Designing a minibinder for a TrmB family regulator

This site on a TrmB family transcriptional regulator from Haloferacaceae mixes charged and nonpolar chemistry. Lysines, an arginine and a glutamate share the surface with a tyrosine ring and a proline-containing loop, so a binder has to cover nonpolar patches while accommodating charges of both signs. All structures and binding outcomes here are computed predictions, not measurements.

Target sequence: MSTAVDTDISEHEAVESLERLGLSNYAAQVFVALQSLNVGTAKQIHEETDVPRSQVYGAAEELADFGLVEIQKSTPKRYRSVSLDTARRQFAERLKRESDRAFSFLKAQRGTQVDGEMRGDVWITHGRDPVHNRVVNLPVRRPRRYSSLLHRLHWSRRSSRRPSSRRPSPSRSASSARVRP

Starting binder, 94 residues: DGELKKRLEELFDEIAEKASMNDKEWDEFEELVIELFSRLNPEEKEELEKMIYSRLGELDDVIRTRDLSDKEREEFRNDVKGMRKLVENVIEAQ

Modelled complex:
């Protein structure tokens, strides 16, 4: 098997990658199923996946909110994936948007941003990083793009359970992303 | 129409007693809701909608009061949430 063909990942691996990109497990399964179905109802999606019927509706709504799925007006509703090109763009745009939102809040939370941290106290960071320049905590080792920004945005996955009612989450379903529904 | 509504109410009773839903009940719930909303006039749709949400609220009470394991309770809560989304989708489709 050639390596190019071996980069064909399994469905499970595709679902895992989509989860790392911000989808719940069930939403990722639904998204993958829609690539085969082209258009599907909640019943058809349930029958094509291991997603419990109860969870298909919420998963489809999650995908629609993500901009990955379009809804056809019909009774019952029919769901269709956007093009894969559009889907990839939606993931990239969402990642950027969520990062900007989070750091806008974080900047406001600190109040006046301090030149002092750049000039007075130097936190030990690796290498020669200009302390203030782009990123101060994960510098030079990966000056590019920093996949670690993706790591930092990973908190959205870790804490993506009900962020709105987050106050002290009860200990239940707030466990890891791999909940057993 | 009265027969369909009666069956929908009976389905709610069965779901409440079991505190769970299977695929057959999901299919039946969806079919009943779709068929009723397609056949009823606007006033009857409003009455149906009120009945459905009232019955869903009773299922929320089952979730709160019934002696269920944590897993059973979470699964049934997801069932009721899914039923709400199904109904909302049907209403939005007209």

The binder docks through helices 2 and 4. On helix 2, D23 hydrogen bonds to target H46, D27 and E30 pair with basic target residues, and W26 and I34 supply packing. On helix 4, N78 meets target Q55, K85 and L86 rest on target Y57, and N89 and E92 engage target K77. Each variant is built on, and compared with, the best design so far.

In silico, D23->N + K71->R + K85->A should lower affinity for the target. Binder N23 trades the hydrogen bond to target H46 for one to the backbone of target R53. A85 still touches target Y57 but cannot form lysine's salt bridge to target E61, and binder position 71 has no steady partner either way. The pose shifts, pulling binder D27 off target K43, and new hydrogen bonds from binder E75 and D79 to target Q55 apparently do not compensate. The swaps are dropped.

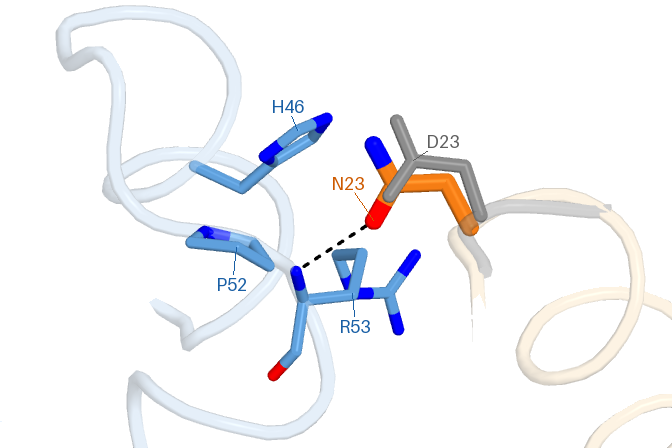
D23->N with the old binder laid onto the new pose, showing the old side chain in gray, the new in orange, and target H46, P52 and R53 in blue. The close-ups each come from a single predicted structure, whose polar contacts are dashed; the text counts only contacts that most of the models share.

Summary line: A93->P and predicted binding. Direction: sharply downward. Binder A93 only grazes target S74 and T75, yet the variant cannot be docked reliably. Proline lacks the amide hydrogen that a helix uses, so it may distort the end of helix 4. Alanine stays.

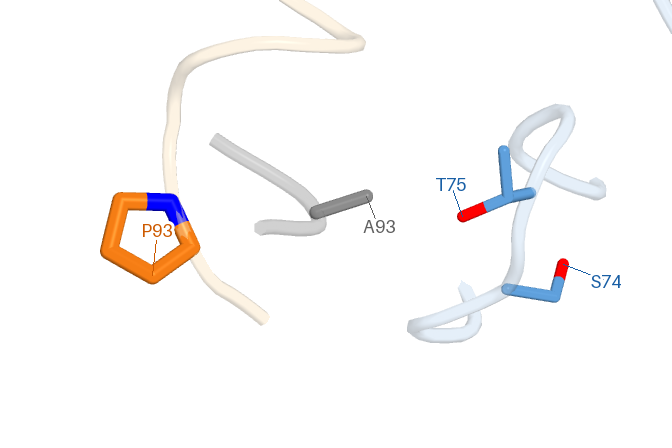
A93->P laid onto the earlier pose, beside target S74 and T75.

For the E30->F + K85->N variant, the predicted strength of binding shrinks greatly. The swaps remove the charges that pair binder E30 with target R53 and binder K85 with target E61, and no dependable pose emerges. Either loss could matter, and neither swap is kept.

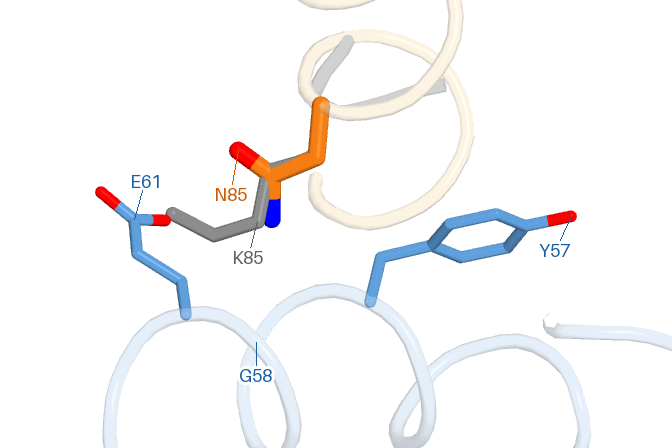
K85->N laid onto the earlier pose, with target Y57, G58 and E61.

Looking at D23->A + D27->E + K71->Y today. Predicted call: greatly reduces binding. Alanine cannot make the hydrogen bond from binder D23 to target H46. Glutamate keeps the charge of binder D27, but its extra length may fit target K43 and R53 poorly. The variant's placement is too uncertain to confirm this, and it is set aside.

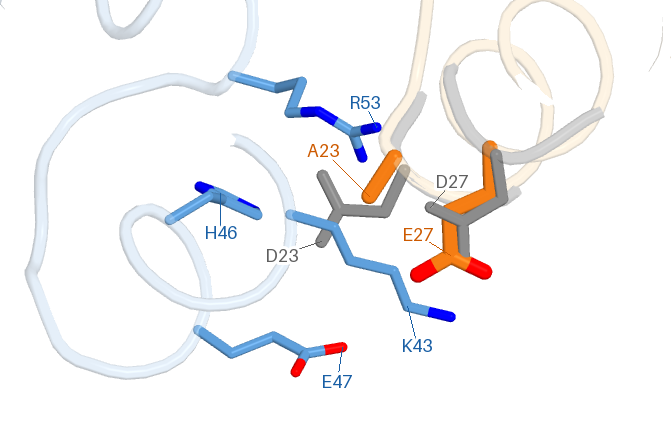
D27->E and D23->A laid onto the earlier pose, with target K43, H46, E47 and R53.

In silico, D27->A + I34->H should lower affinity substantially. One swap deletes the carboxylate bridging target K43 and R53, and the other puts a polar ring where isoleucine lies against target T75 and P76. Both plausibly contribute to the lack of a settled pose. The starting binder remains the best design so far.

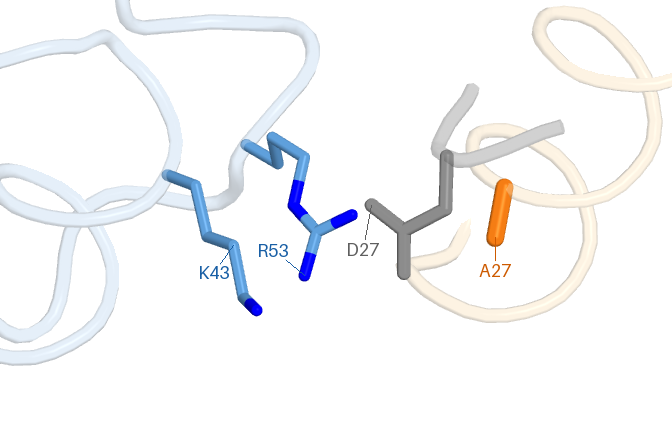
D27->A beside target K43 and R53.

Summary line: N78->D and predicted binding. Direction: upward. Binder N78 simply rests against target Q55, whereas D78 also hydrogen bonds to it. Aspartate is nearly the same size and a stronger acceptor for the glutamine's amide hydrogens, which likely explains the gain. D78 is carried forward.

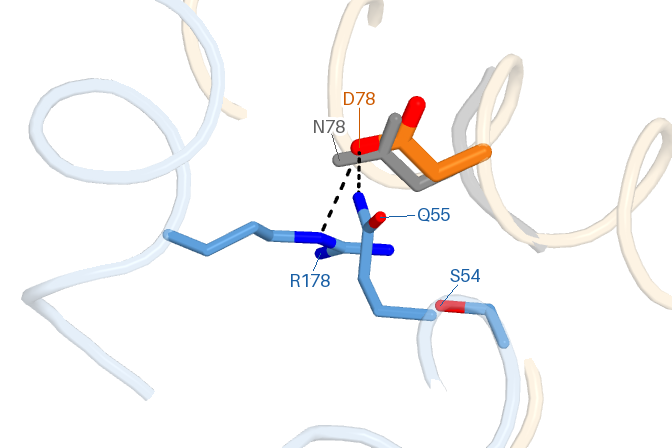
N78->D with target S54, Q55 and R178.

For the E75->D variant, the computed strength of binding persists about unchanged. Binder E75 only brushes target R180, and the shorter aspartate has no lasting contact, suggesting that this touch contributes little. E75 stays.

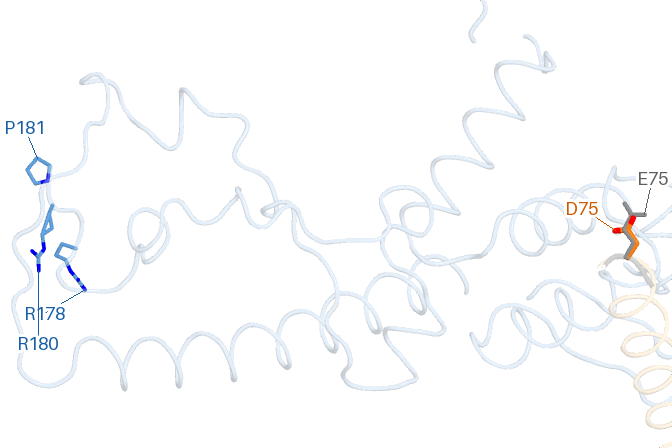
E75->D with target R178, R180 and P181.

Today's variant is E75->T + D79->S + K85->E. Predicted call: strongly reduces binding. Binder E75 and D79 make only glancing contact with target R180 and S54, respectively, while K85 pairs with target E61. Setting an acid opposite that glutamate is a plausible culprit, but three swaps and no trustworthy pose leave the cause open. None is kept.

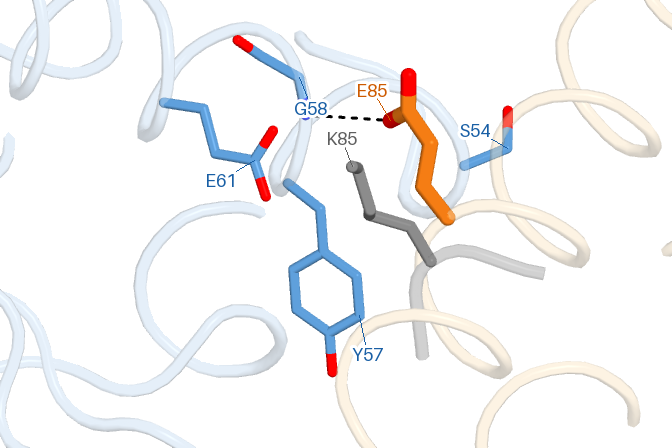
K85->E with target S54, Y57, G58 and E61.

In silico, D27->H + E30->N + K71->R should cut affinity steeply. Binder K71 is peripheral, just reaching target R180, but the other swaps remove both acids that pair with target R53, along with the bridge to target K43. Docking becomes uncertain, probably because this basic patch loses its countercharges. The variant is dropped.

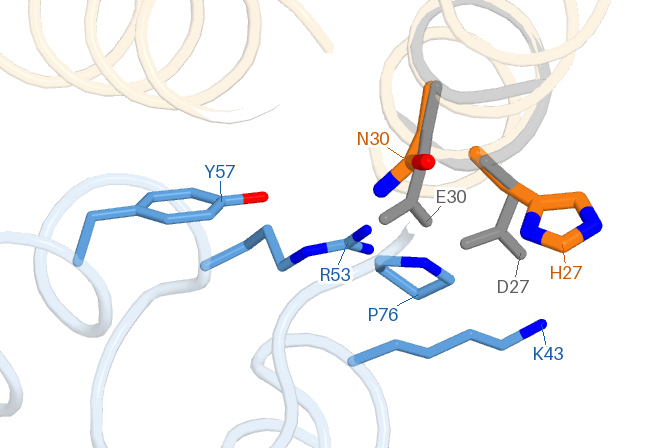
D27->H and E30->N laid onto the earlier pose, with target K43, R53, Y57 and P76.

Summary line: K85->M and modelled binding. Direction: far downward. Methionine lies across target Y57, G58 and E61 but gives up the salt bridge to E61, and binder V90 loses its contact with target T75. In this sequence background, the broader packing seems not to cover those losses. The swap is not adopted here.

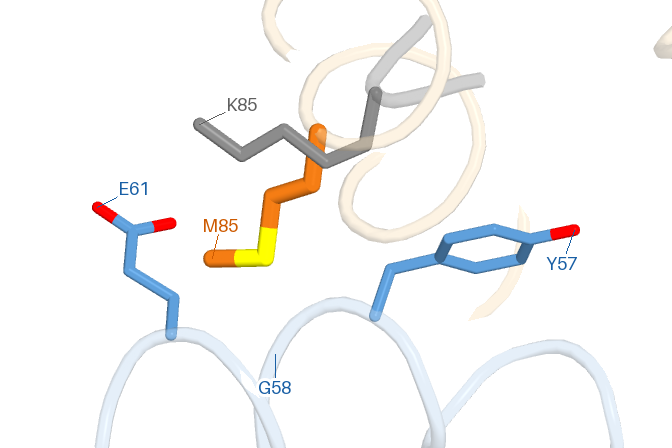
K85->M with target Y57, G58 and E61.

For the L86->I variant, the expected strength of binding shrinks. Both side chains lean on target Y57, but the pose moves and binder V90 comes away from target T75. Isoleucine branches closer to the backbone, which may change how helix 4 seats. Leucine stays.

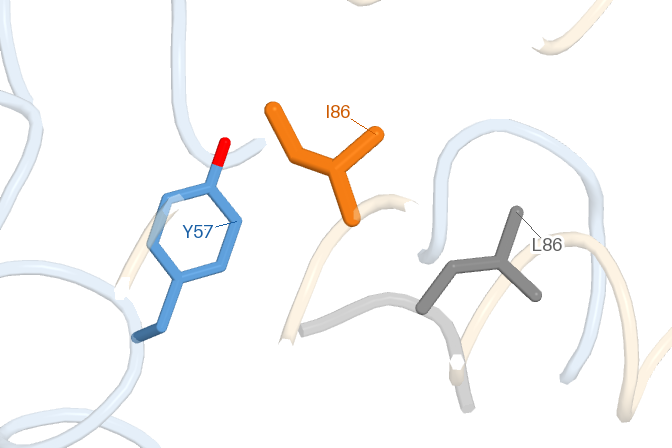
L86->I beside target Y57.

Looking at E75->G + K85->E today. Predicted call: reduces binding by a wide margin. No reliable pose is found. The charge reversal again replaces a salt bridge to target E61 with likely repulsion, while glycine, replacing a side chain that hardly reaches target R180, may loosen helix 4. Both are discarded.

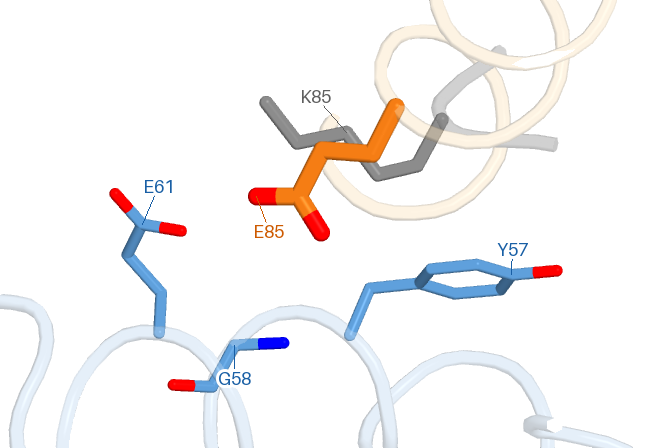
K85->E with target Y57, G58 and E61.

In silico, K71->Y + E74->M + E75->Q should lower affinity. Binder Y71 settles against target R180, which lysine only skims, M74 gains a faint touch on target V179, and Q75 has no steady partner. The pose shifts and binder V90 leaves target T75, so the peripheral packing may come at the expense of the main site. The best design so far still carries only N78->D.

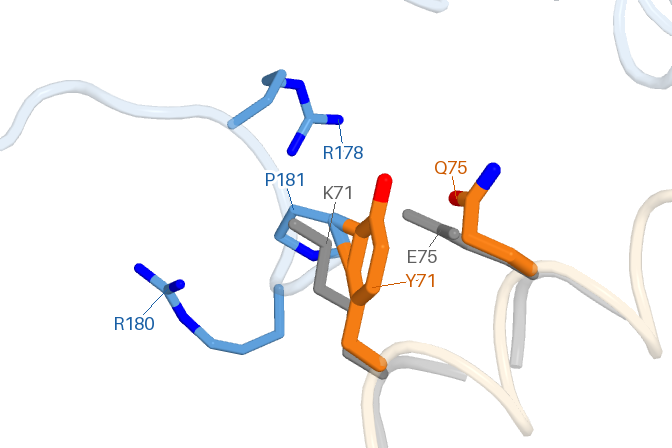
K71->Y and E75->Q with target R178, R180 and P181.

Summary line: I34->V + N89->H and predicted binding. Direction: steeply downward. The smaller binder V34 reaches target T75 but no longer P76. H89 replaces asparagine's hydrogen bond to target K77 with marginal contacts there and nearby. The salt bridge from binder E92 to target K77 and the contact of binder V90 with target T75 also go. Together, the swaps appear to loosen the hold on this loop, and both are dropped.

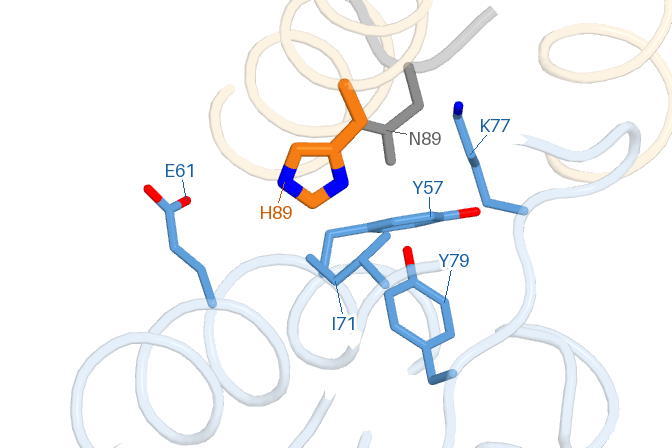
N89->H with target Y57, E61, I71, K77 and Y79.

For the E25->D + K45->S + K85->M variant, the predicted strength of binding grows. Binder M85 again exchanges the salt bridge for packing across target Y57, G58 and E61. Binder positions 25, on helix 2, and 45, on helix 3, have no steady target contact before or after. Since K85->M alone fares so badly, one or both companions seem to matter indirectly, though their contacts do not reveal how. All three are carried forward.

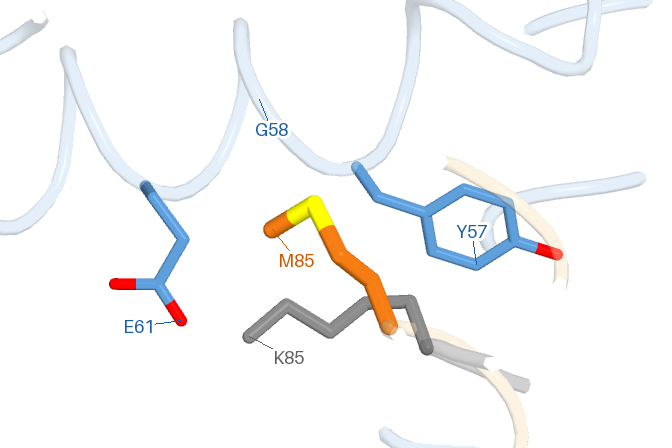
K85->M beside target Y57, G58 and E61.

Today's variant is I63->V + E88->G. Predicted call: enhances binding. Neither binder position, on helices 3 and 4 respectively, holds a steady target contact before or after. The pose shifts, perhaps as the helices settle around smaller side chains, but the contacts leave the gain unexplained. Both swaps are kept.

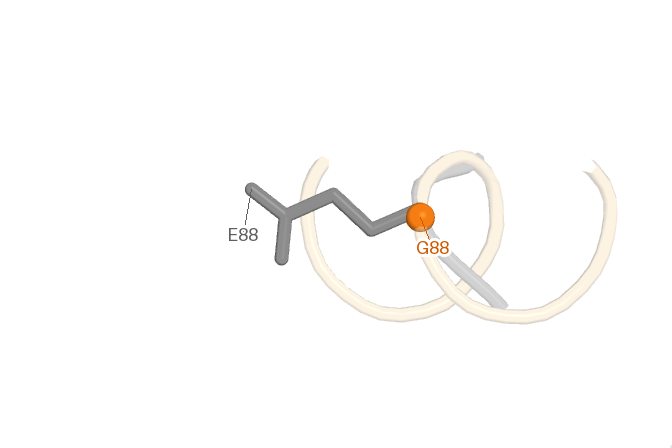
E88->G, with no target residue close enough to be drawn.

The best design overall carries E25->D + K45->S + I63->V + N78->D + K85->M + E88->G. It is predicted to bind far better than the start, with a confidently modelled interface.

Final sequence: DGELKKRLEELFDEIAEKASMNDKDWDEFEELVIELFSRLNPEESEELEKMIYSRLGELDDVVRTRDLSDKEREEFRDDVKGMRMLVGNVIEAQ

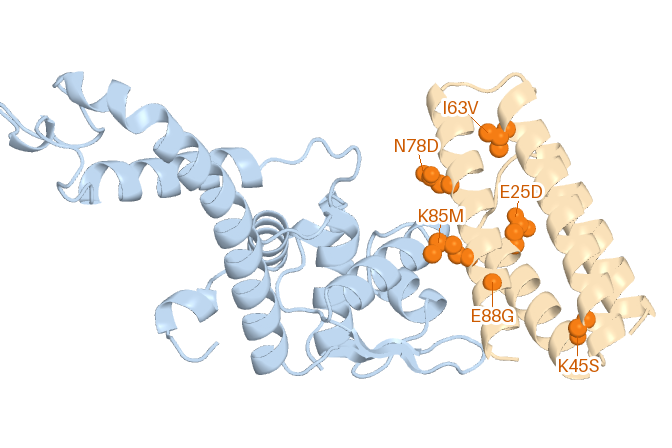
The whole final complex, with the target in pale blue, the binder in pale orange and side chains that differ from the start as orange spheres.

On binder helix 2, the predictions favor acids: D23 for target H46, D27 for target K43 and R53, and E30 for target R53. They also favor nonpolar I34 against target T75 and P76. These positions are changed only in combinations, so their separate weights are uncertain. Binder W26, never varied, lays its ring over target R53, S54 and Y57.

On helix 4, they favor a short acidic acceptor at 78 for target Q55, leucine over isoleucine at 86 for target Y57, and the amide of N89 for target K77, with the untested E92 pairing with target K73 and K77. Position 85 suits a long side chain, either lysine or, alongside D25 and S45, methionine. The predictions argue against proline at 93, variants with glutamate at 85, and stripping the contacting acids from helix 2. They also favor testing swaps outside the contact surface, which can change how an interface residue fares.